The site on this Flavobacteriaceae glycosyltransferase 2-like domain-containing protein posed a mixed chemical problem. Its strands placed aliphatic and aromatic side chains beside backbone groups available for hydrogen bonding, with lysines and an arginine among and around them. A binder had to cover the greasy surface while giving partners to any polar groups it took out of water.

Target sequence: MNVIISFTTIPSRIGKIKPMIESICNQTLKPDSIILWLPKVYKRIQRETIIPDFIKNAPIKIKLCDDVGPFTKLYYSLKQEWDNKETLIVTVDDDVYYPPKFLKTLLKYAKKYPDKAIGYRGRILKDKCDYSTSLKFFGSPSRKPLQVDIITGTWGAAYRVKFFDLDIFNDEIIKSNFMVDDIWITGNLAKNGVERIILKNVGVRLINDIHDIDPLWKINKESNNNNKLLEYFKGII

Starting nanobody (VHH) sequence: EVQLVESGGGLVQAGGSLRLSCVASGIDFASHQLAWYRQPPGNERDWVATINKDVTLYADSVKGRFTVSRDNAKNTLYLQMNSLEPEDTATYYCWDIDNQIWGQGTLVTVSS

Modelled complex:
Amino acid sequence: MNVIISFTTIPSRIGKIKPMIESICNQTLKPDSIILWLPKVYKRIQRETIIPDFIKNAPIKIKLCDDVGPFTKLYYSLKQEWDNKETLIVTVDDDVYYPPKFLKTLLKYAKKYPDKAIGYRGRILKDKCDYSTSLKFFGSPSRKPLQVDIITGTWGAAYRVKFFDLDIFNDEIIKSNFMVDDIWITGNLAKNGVERIILKNVGVRLINDIHDIDPLWKINKESNNNNKLLEYFKGII
Amino acid sequence: EVQLVESGGGLVQAGGSLRLSCVASGIDFASHQLAWYRQPPGNERDWVATINKDVTLYADSVKGRFTVSRDNAKNTLYLQMNSLEPEDTATYYCWDIDNQIWGQGTLVTVSS
Repeated sequence: MNVIISFTTIPSRIGKIKPMIESICNQTLKPDSIILWLPKVYKRIQRETIIPDFIKNAPIKIKLCDDVGPFTKLYYSLKQEWDNKETLIVTVDDDVYYPPKFLKTLLKYAKKYPDKAIGYRGRILKDKCDYSTSLKFFGSPSRKPLQVDIITGTWGAAYRVKFFDLDIFNDEIIKSNFMVDDIWITGNLAKNGVERIILKNVGVRLINDIHDIDPLWKINKESNNNNKLLEYFKGII
Repeated sequence: EVQLVESGGGLVQAGGSLRLSCVASGIDFASHQLAWYRQPPGNERDWVATINKDVTLYADSVKGRFTVSRDNAKNTLYLQMNSLEPEDTATYYCWDIDNQIWGQGTLVTVSS
């Protein structure tokens, strides 16, 4: 099974993510590759002046791409691996510390549940079209995995390429819903009959100094795009 | 200062009932997601029930026997425990996920 760690970052954070980079590079079980998808906006800034040495010298492939928002961390790895249906893409966040056994534990559960998408945070919705009716979970509340309606993608998630069809690449919907990648990914999983589970936290934690830089939750809170996209998936989630 | 204080624990015979309370202070109680957990003697803390507004979810082991509720006017979270079994013996904690804060716990002992 080919295993890819996939992530993105933003200009205001890239100089400060060394703790996250070290954490994903120091896993006891090594992935087949680690890919940083870097939006093309970085081309207008001199690349050598904005890409720190701790990234350049790390075992990380740096690839330029167009910006599709938070979905950037999954979108291009799916495209790259499209013909490798059993590839496991592990999305990680630039503001999170990943303990040394994070990947080993995640792969254990991915092998145990080969037909399920796996994350660490999620939501259960009372009304499938109203995000405000959700119960949020920061890790499974028990040692058993918890089935959720939405994997929120924070703290890491694992997806096999085979879970998706070409609808995941609908650029018109992605552009219109730039900041709600969690619901877009989840809806496509649900459409294809892929269950979503979350695991008990294994020591994954936020790095507050990085998290507090340009936080996405403030932008998302001021947008009603969550419910719009839930309505698009009515009867499916 | 955020505080959660549990009460209502005690000794009860199997088949009995207890109602636990968790009084919150220093939080926007009505808008927060709250939960009950329990820690059996010598064991890890286990999830019992979660509530956000009027949406609830229960662990399989307590479903149908336990009811979580809240009184926003009193800033109080409740756990009504019916048909108690010796396996329900534990220290019960309330949890505020939005503040990441635990209460101090209240001991429930169910005798055979």

Residues are numbered sequentially along each chain, not by an antibody scheme. All structures and interface effects described here were predicted by computation, and none was measured.

## Trial 1: Asp54

Mutating the binder's aspartate 54 to glutamate, in CDR2, was predicted to diminish binding. The aspartate had only grazed target Lys126, whereas the glutamate formed a backbone hydrogen bond to it and rested against target Thr133. Binder Asn52 also gained contact with target Leu135. These additions did not explain the setback, and the starting design remained the running best.

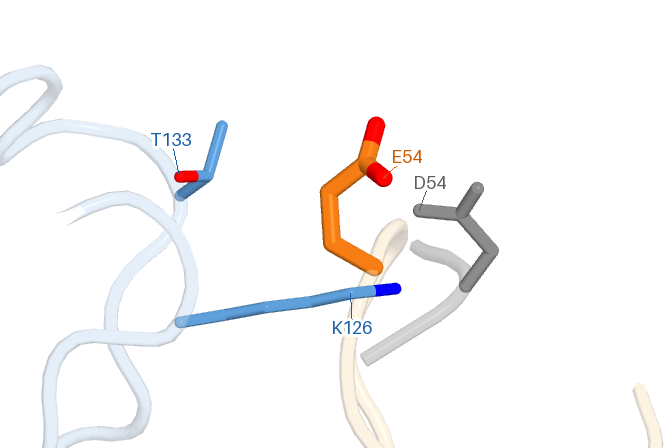
Aspartate 54 to glutamate, with the old side chain in gray, the new in orange, and target Lys126 and Thr133 in blue. Throughout, dashed lines are the polar contacts of just the one model drawn; the text goes by what most predictions agree on, which may be fewer bonds.

## Trial 2: Gln33

Changing glutamine 33 to aspartate in CDR1 was predicted to destabilize the complex severely. The glutamine had lain against target Leu135 and Lys136, hydrogen bonding to the lysine's backbone. The variant could not be placed reliably and was dropped. Aspartate is shorter and lacks an amide donor, so it may have been unable to keep that bond.

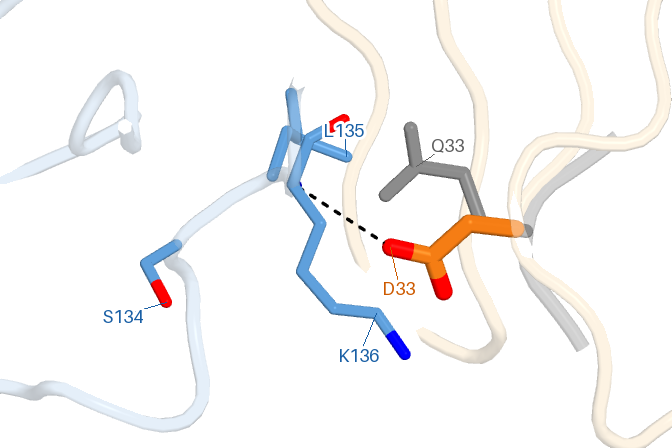
Glutamine 33 to aspartate, beside target Ser134, Leu135 and Lys136.

## Trial 3: Ile97

Predicted binding was stronger after the mutation of isoleucine 97 to valine in CDR3, and this became the running best. Isoleucine had touched target Lys136 and Phe138, while valine kept only the contact with Phe138. Valine, a carbon smaller but still branched, perhaps sat more comfortably against the aromatic ring.

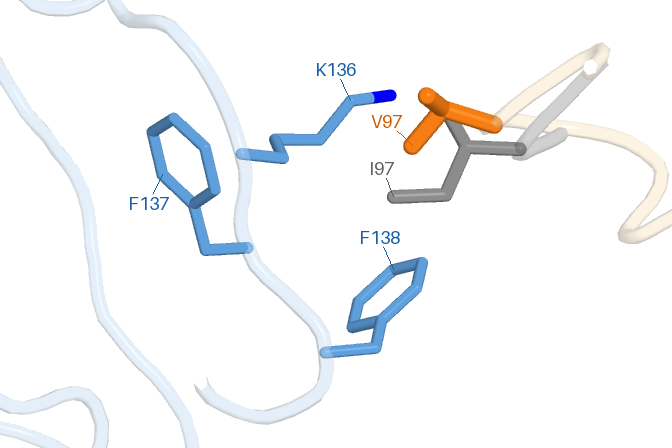
Isoleucine 97 to valine, with target Lys136, Phe137 and Phe138.

## Trial 4: Gln33

The mutation of glutamine 33 to leucine was predicted to be very damaging and was not kept. Glutamine's contacts with target Leu135 and Lys136 gave way to an uncertain binding arrangement. Leucine offers similar bulk but no side-chain hydrogen bond, suggesting that nonpolar contact alone could not replace the link to the target backbone.

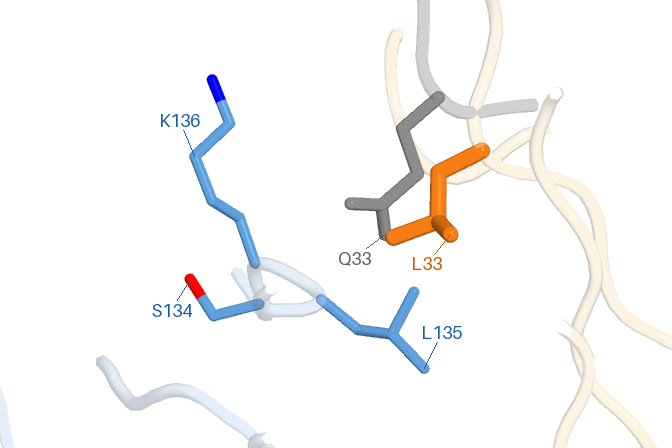
Glutamine 33 to leucine, near target Ser134, Leu135 and Lys136.

## Trial 5: Gln33

Mutating glutamine 33 to arginine made predicted binding much weaker, so glutamine stayed. No dependable model of the complex emerged to show what replaced the bond to target Lys136. Arginine can donate hydrogen bonds, but its length and positive charge were plausibly a poor match beside that lysine.

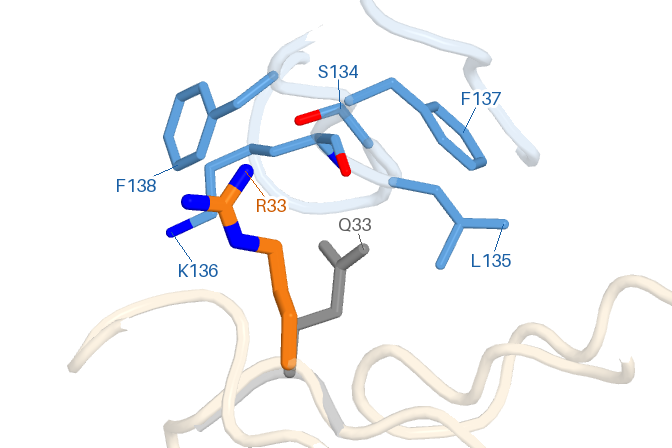
Glutamine 33 to arginine, laid onto the earlier design's pose, with target Ser134 through Phe138.

## Trial 6: Leu57

In CDR2, changing leucine 57 to isoleucine was predicted to diminish binding sharply, and leucine was retained. Both isomers lay against target Leu135 and Phe137, so the contacts gave no explanation. Moving the branch closer to the backbone may have spoiled the fit to these hydrophobic partners.

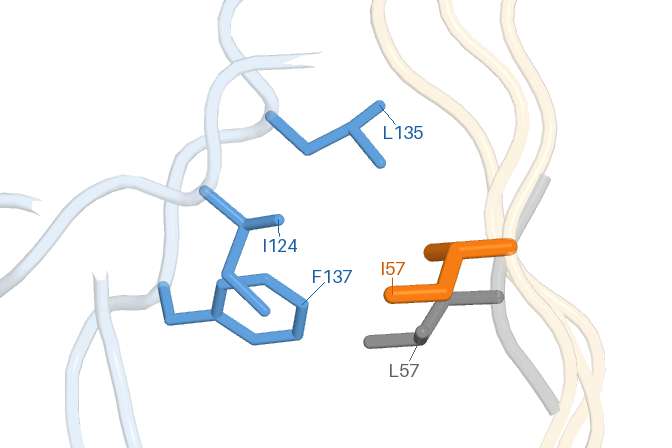
Leucine 57 to isoleucine, with target Ile124, Leu135 and Phe137.

## Trial 7: Asn52

Lengthening asparagine 52 to glutamine in CDR2 was predicted to destabilize the complex, leaving the running best unchanged. Asparagine had hydrogen bonded to the backbone of target Ser134, but glutamine only brushed Ser134 and Leu135. The extra methylene probably carried the same amide out of bonding position.

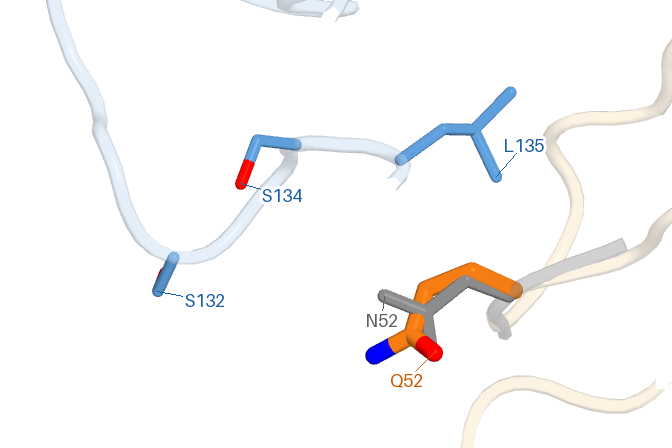
Asparagine 52 to glutamine, beside target Ser132, Ser134 and Leu135.

## Trial 8: Val55

The CDR2 mutation of valine 55 to alanine was predicted to boost binding and joined Val97 in the running best. Alanine preserved valine's contacts with target Lys126 and Leu135. Nearby, binder Asn52 came against Leu135, while binder Asp54 gained a backbone hydrogen bond to Lys126 and contact with target Thr133. Removing valine's branch next to the backbone may have let the loop settle closer.

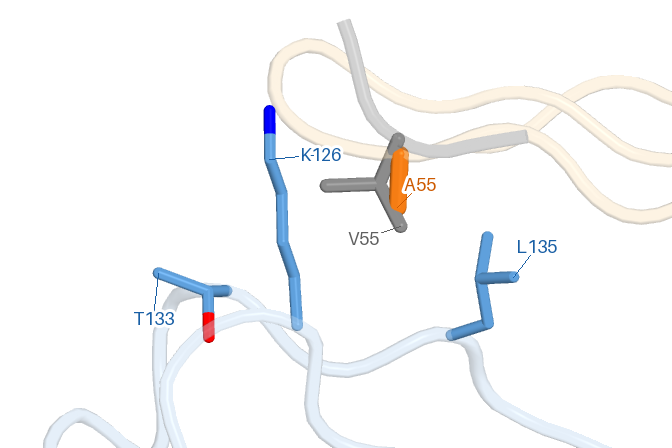
Valine 55 to alanine, with target Lys126, Thr133 and Leu135.

## Trial 9: Asp98

Predicted binding was weaker on changing aspartate 98 to glutamate in CDR3, and the mutation was discarded. Either acid formed a salt bridge with target Lys136, so charge pairing did not account for the difference. The longer, more flexible glutamate may have been costlier to hold in place.

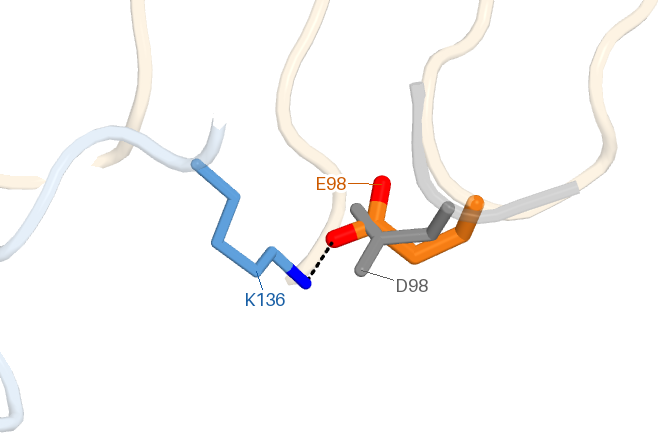
Aspartate 98 to glutamate, next to target Lys136.

## Trial 10: Gln33

Changing glutamine 33 to tryptophan was predicted to be highly damaging, and the running best stood. Glutamine had fitted against target Leu135 and Lys136, but the variant's placement was unresolved. A bulky, rigid indole probably could not reproduce the amide's hydrogen bond to the Lys136 backbone.

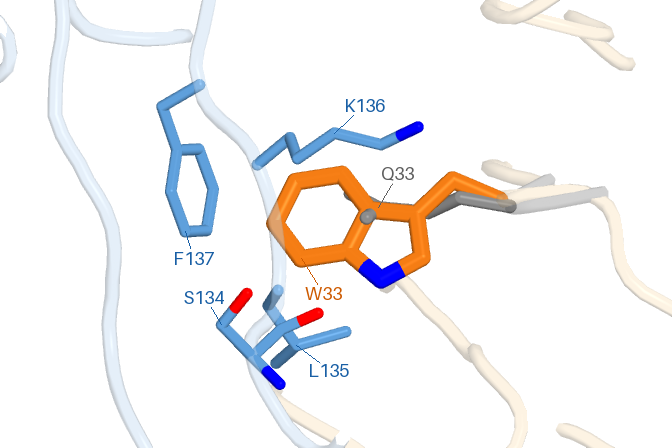
Glutamine 33 to tryptophan, superimposed on the earlier design's pose, with target Ser134 through Phe137.

## Trial 11: Val97

Shortening valine 97 to alanine was predicted to destabilize the complex greatly, so valine was kept. It had nestled against target Phe138, which alanine scarcely reached. Together with the isoleucine comparison, this suggested a narrow size preference, with enough hydrocarbon to meet the ring and little more.

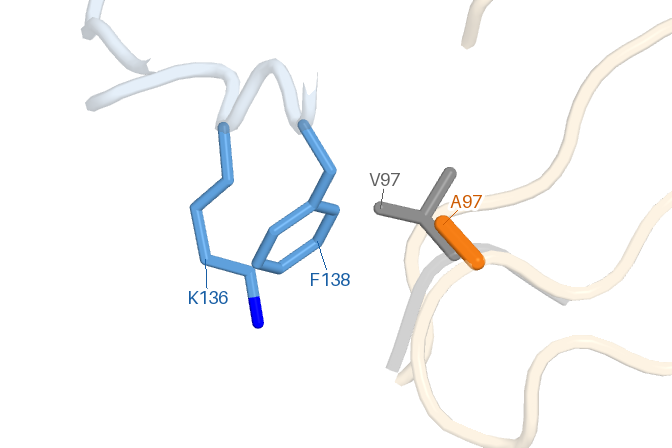
Valine 97 to alanine, with target Lys136 and Phe138.

## Trial 12: Ala55

Mutating alanine 55 to tryptophan was predicted to be advantageous, and tryptophan replaced alanine in the running best. It kept the contacts with target Lys126 and Leu135, extended to Ile124 and Leu125, and hydrogen bonded to the backbone of Thr133. Binder Trp47 also met target Phe137, and binder Leu57 regained contact with Leu135.

The indole's broad face and polar NH appeared well suited to this mixture of hydrocarbon and backbone. The earlier predicted gain with alanine was therefore unlikely to reflect a simple lack of room.

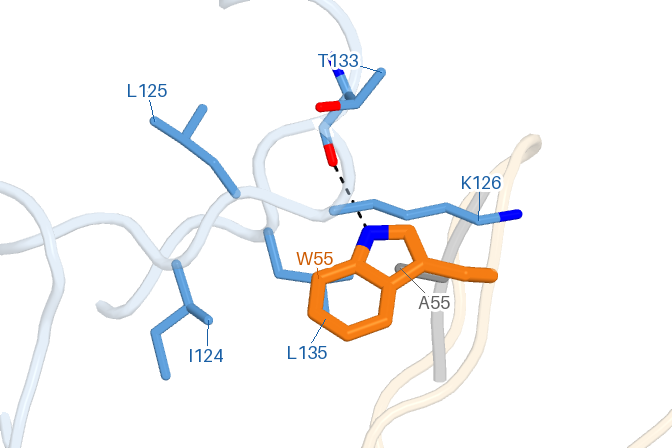
Alanine 55 to tryptophan, among target Ile124, Leu125, Lys126, Thr133 and Leu135.

## Trial 13: Lys53

The mutation of lysine 53 to glycine in CDR2 left predicted binding far weaker and was rejected. Lysine had only skimmed target Ser132, and glycine had no consistent partner. Elsewhere, binder Trp47 lost target Phe137, binder Asn52 lost target Leu135, and binder Trp55 lost its bond to target Thr133. A new salt bridge from binder Asp54 to target Lys126 did not compensate. Glycine's flexibility may have disturbed the loop and the binder's seating.

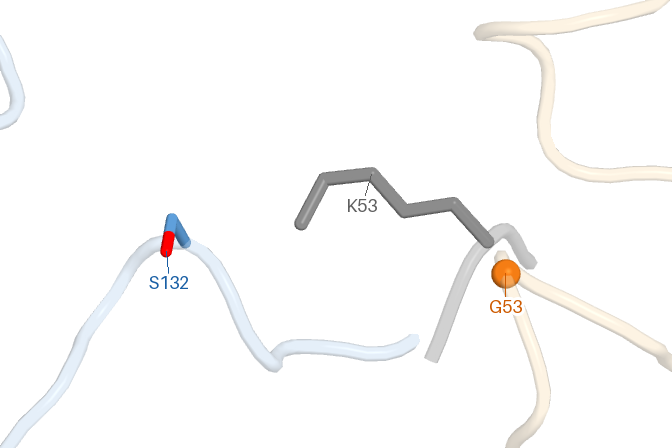
Lysine 53 to glycine, near target Ser132.

## Trial 14: Leu57

Changing leucine 57 to arginine was predicted to diminish binding, and it was not carried forward. Arginine kept contact with target Leu135 but exchanged Phe137 for Ile124, and binder Trp47 also parted from Phe137. A charged, flexible chain seemed less able than leucine to cover that aromatic patch.

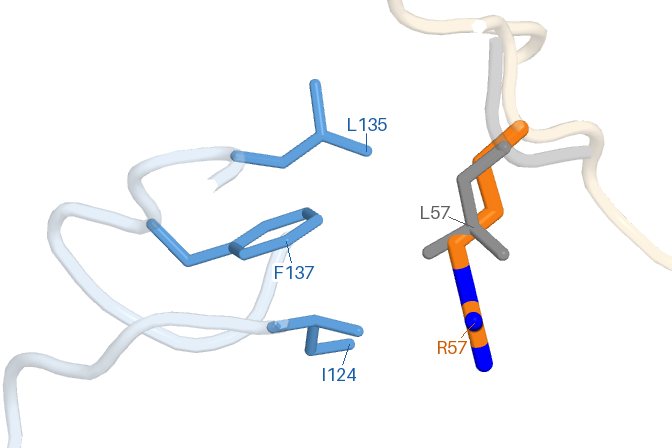
Leucine 57 to arginine, with target Ile124, Leu135 and Phe137.

## Trial 15: Asn52

Mutating asparagine 52 to histidine was predicted to destabilize the complex badly, so asparagine remained. Histidine still touched target Leu135, but its hydrogen bond went to the backbone of Ser132 instead of Ser134. Binder Trp55 lost its bond to target Thr133, and binder Trp47 its contact with target Phe137. Accommodating the ring may have shifted the binder along the site.

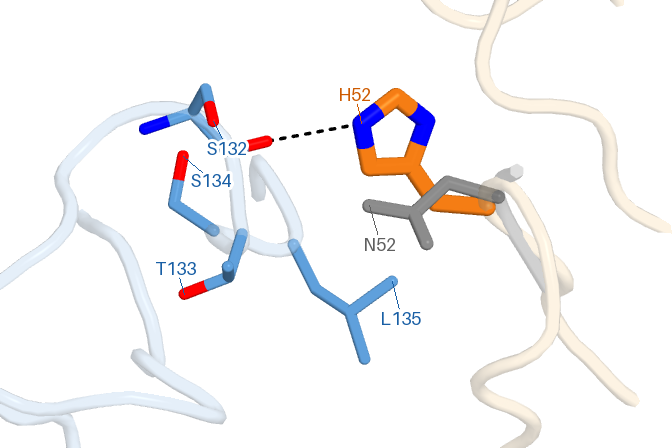
Asparagine 52 to histidine, beside target Ser132 through Leu135.

## The resulting design

The best design overall came from trial 12 and differed from the start by valine 55 to tryptophan and isoleucine 97 to valine. Its predicted binding was far stronger than the starting design's, and its interface was modelled with confidence.

Final sequence: EVQLVESGGGLVQAGGSLRLSCVASGIDFASHQLAWYRQPPGNERDWVATINKDWTLYADSVKGRFTVSRDNAKNTLYLQMNSLEPEDTATYYCWDVDNQIWGQGTLVTVSS

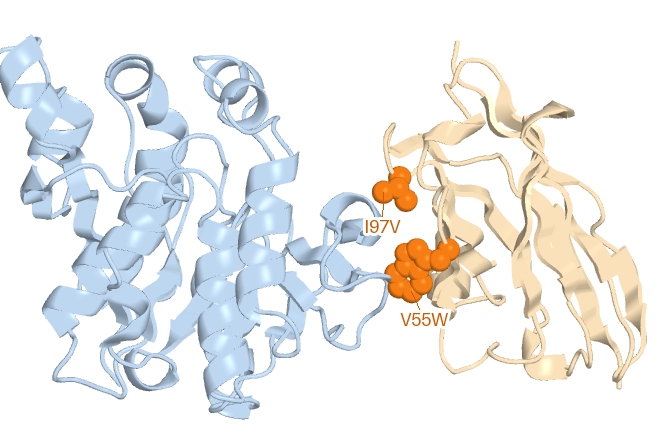
The whole final complex, with the target in pale blue, the binder in pale orange, and the changed side chains, Trp55 and Val97, as orange spheres.

## What the target wanted

The predictions favored amides of the right reach along the target backbone, with binder Gln33 bonding to Lys136 and binder Asn52 to Ser134. Around these they favored hydrophobic side chains of particular shapes: a broad tryptophan at 55 spanning target Ile124 to Lys126 and Leu135 while bonding to Thr133, leucine at 57 over Leu135 and Phe137, and a compact valine at 97 against Phe138.

Aspartate was preferred to glutamate both at binder position 54 and at 98, where it paired with target Lys136. In the framework, Tyr37 and Trp47 met target Pro141, Trp47 also met Phe137, and Glu44 formed salt bridges with target Arg143 and Lys200, although no trial tested these binder positions.

The predictions argued most strongly against replacing binder Gln33, and against histidine at 52, glycine at 53, isoleucine at 57 and alanine at 97. Glutamine at 52 and arginine at 57 were also disfavored. Overall, they favored a binder that preserved its hydrogen bonds to the target backbone while closely covering the adjacent nonpolar surface.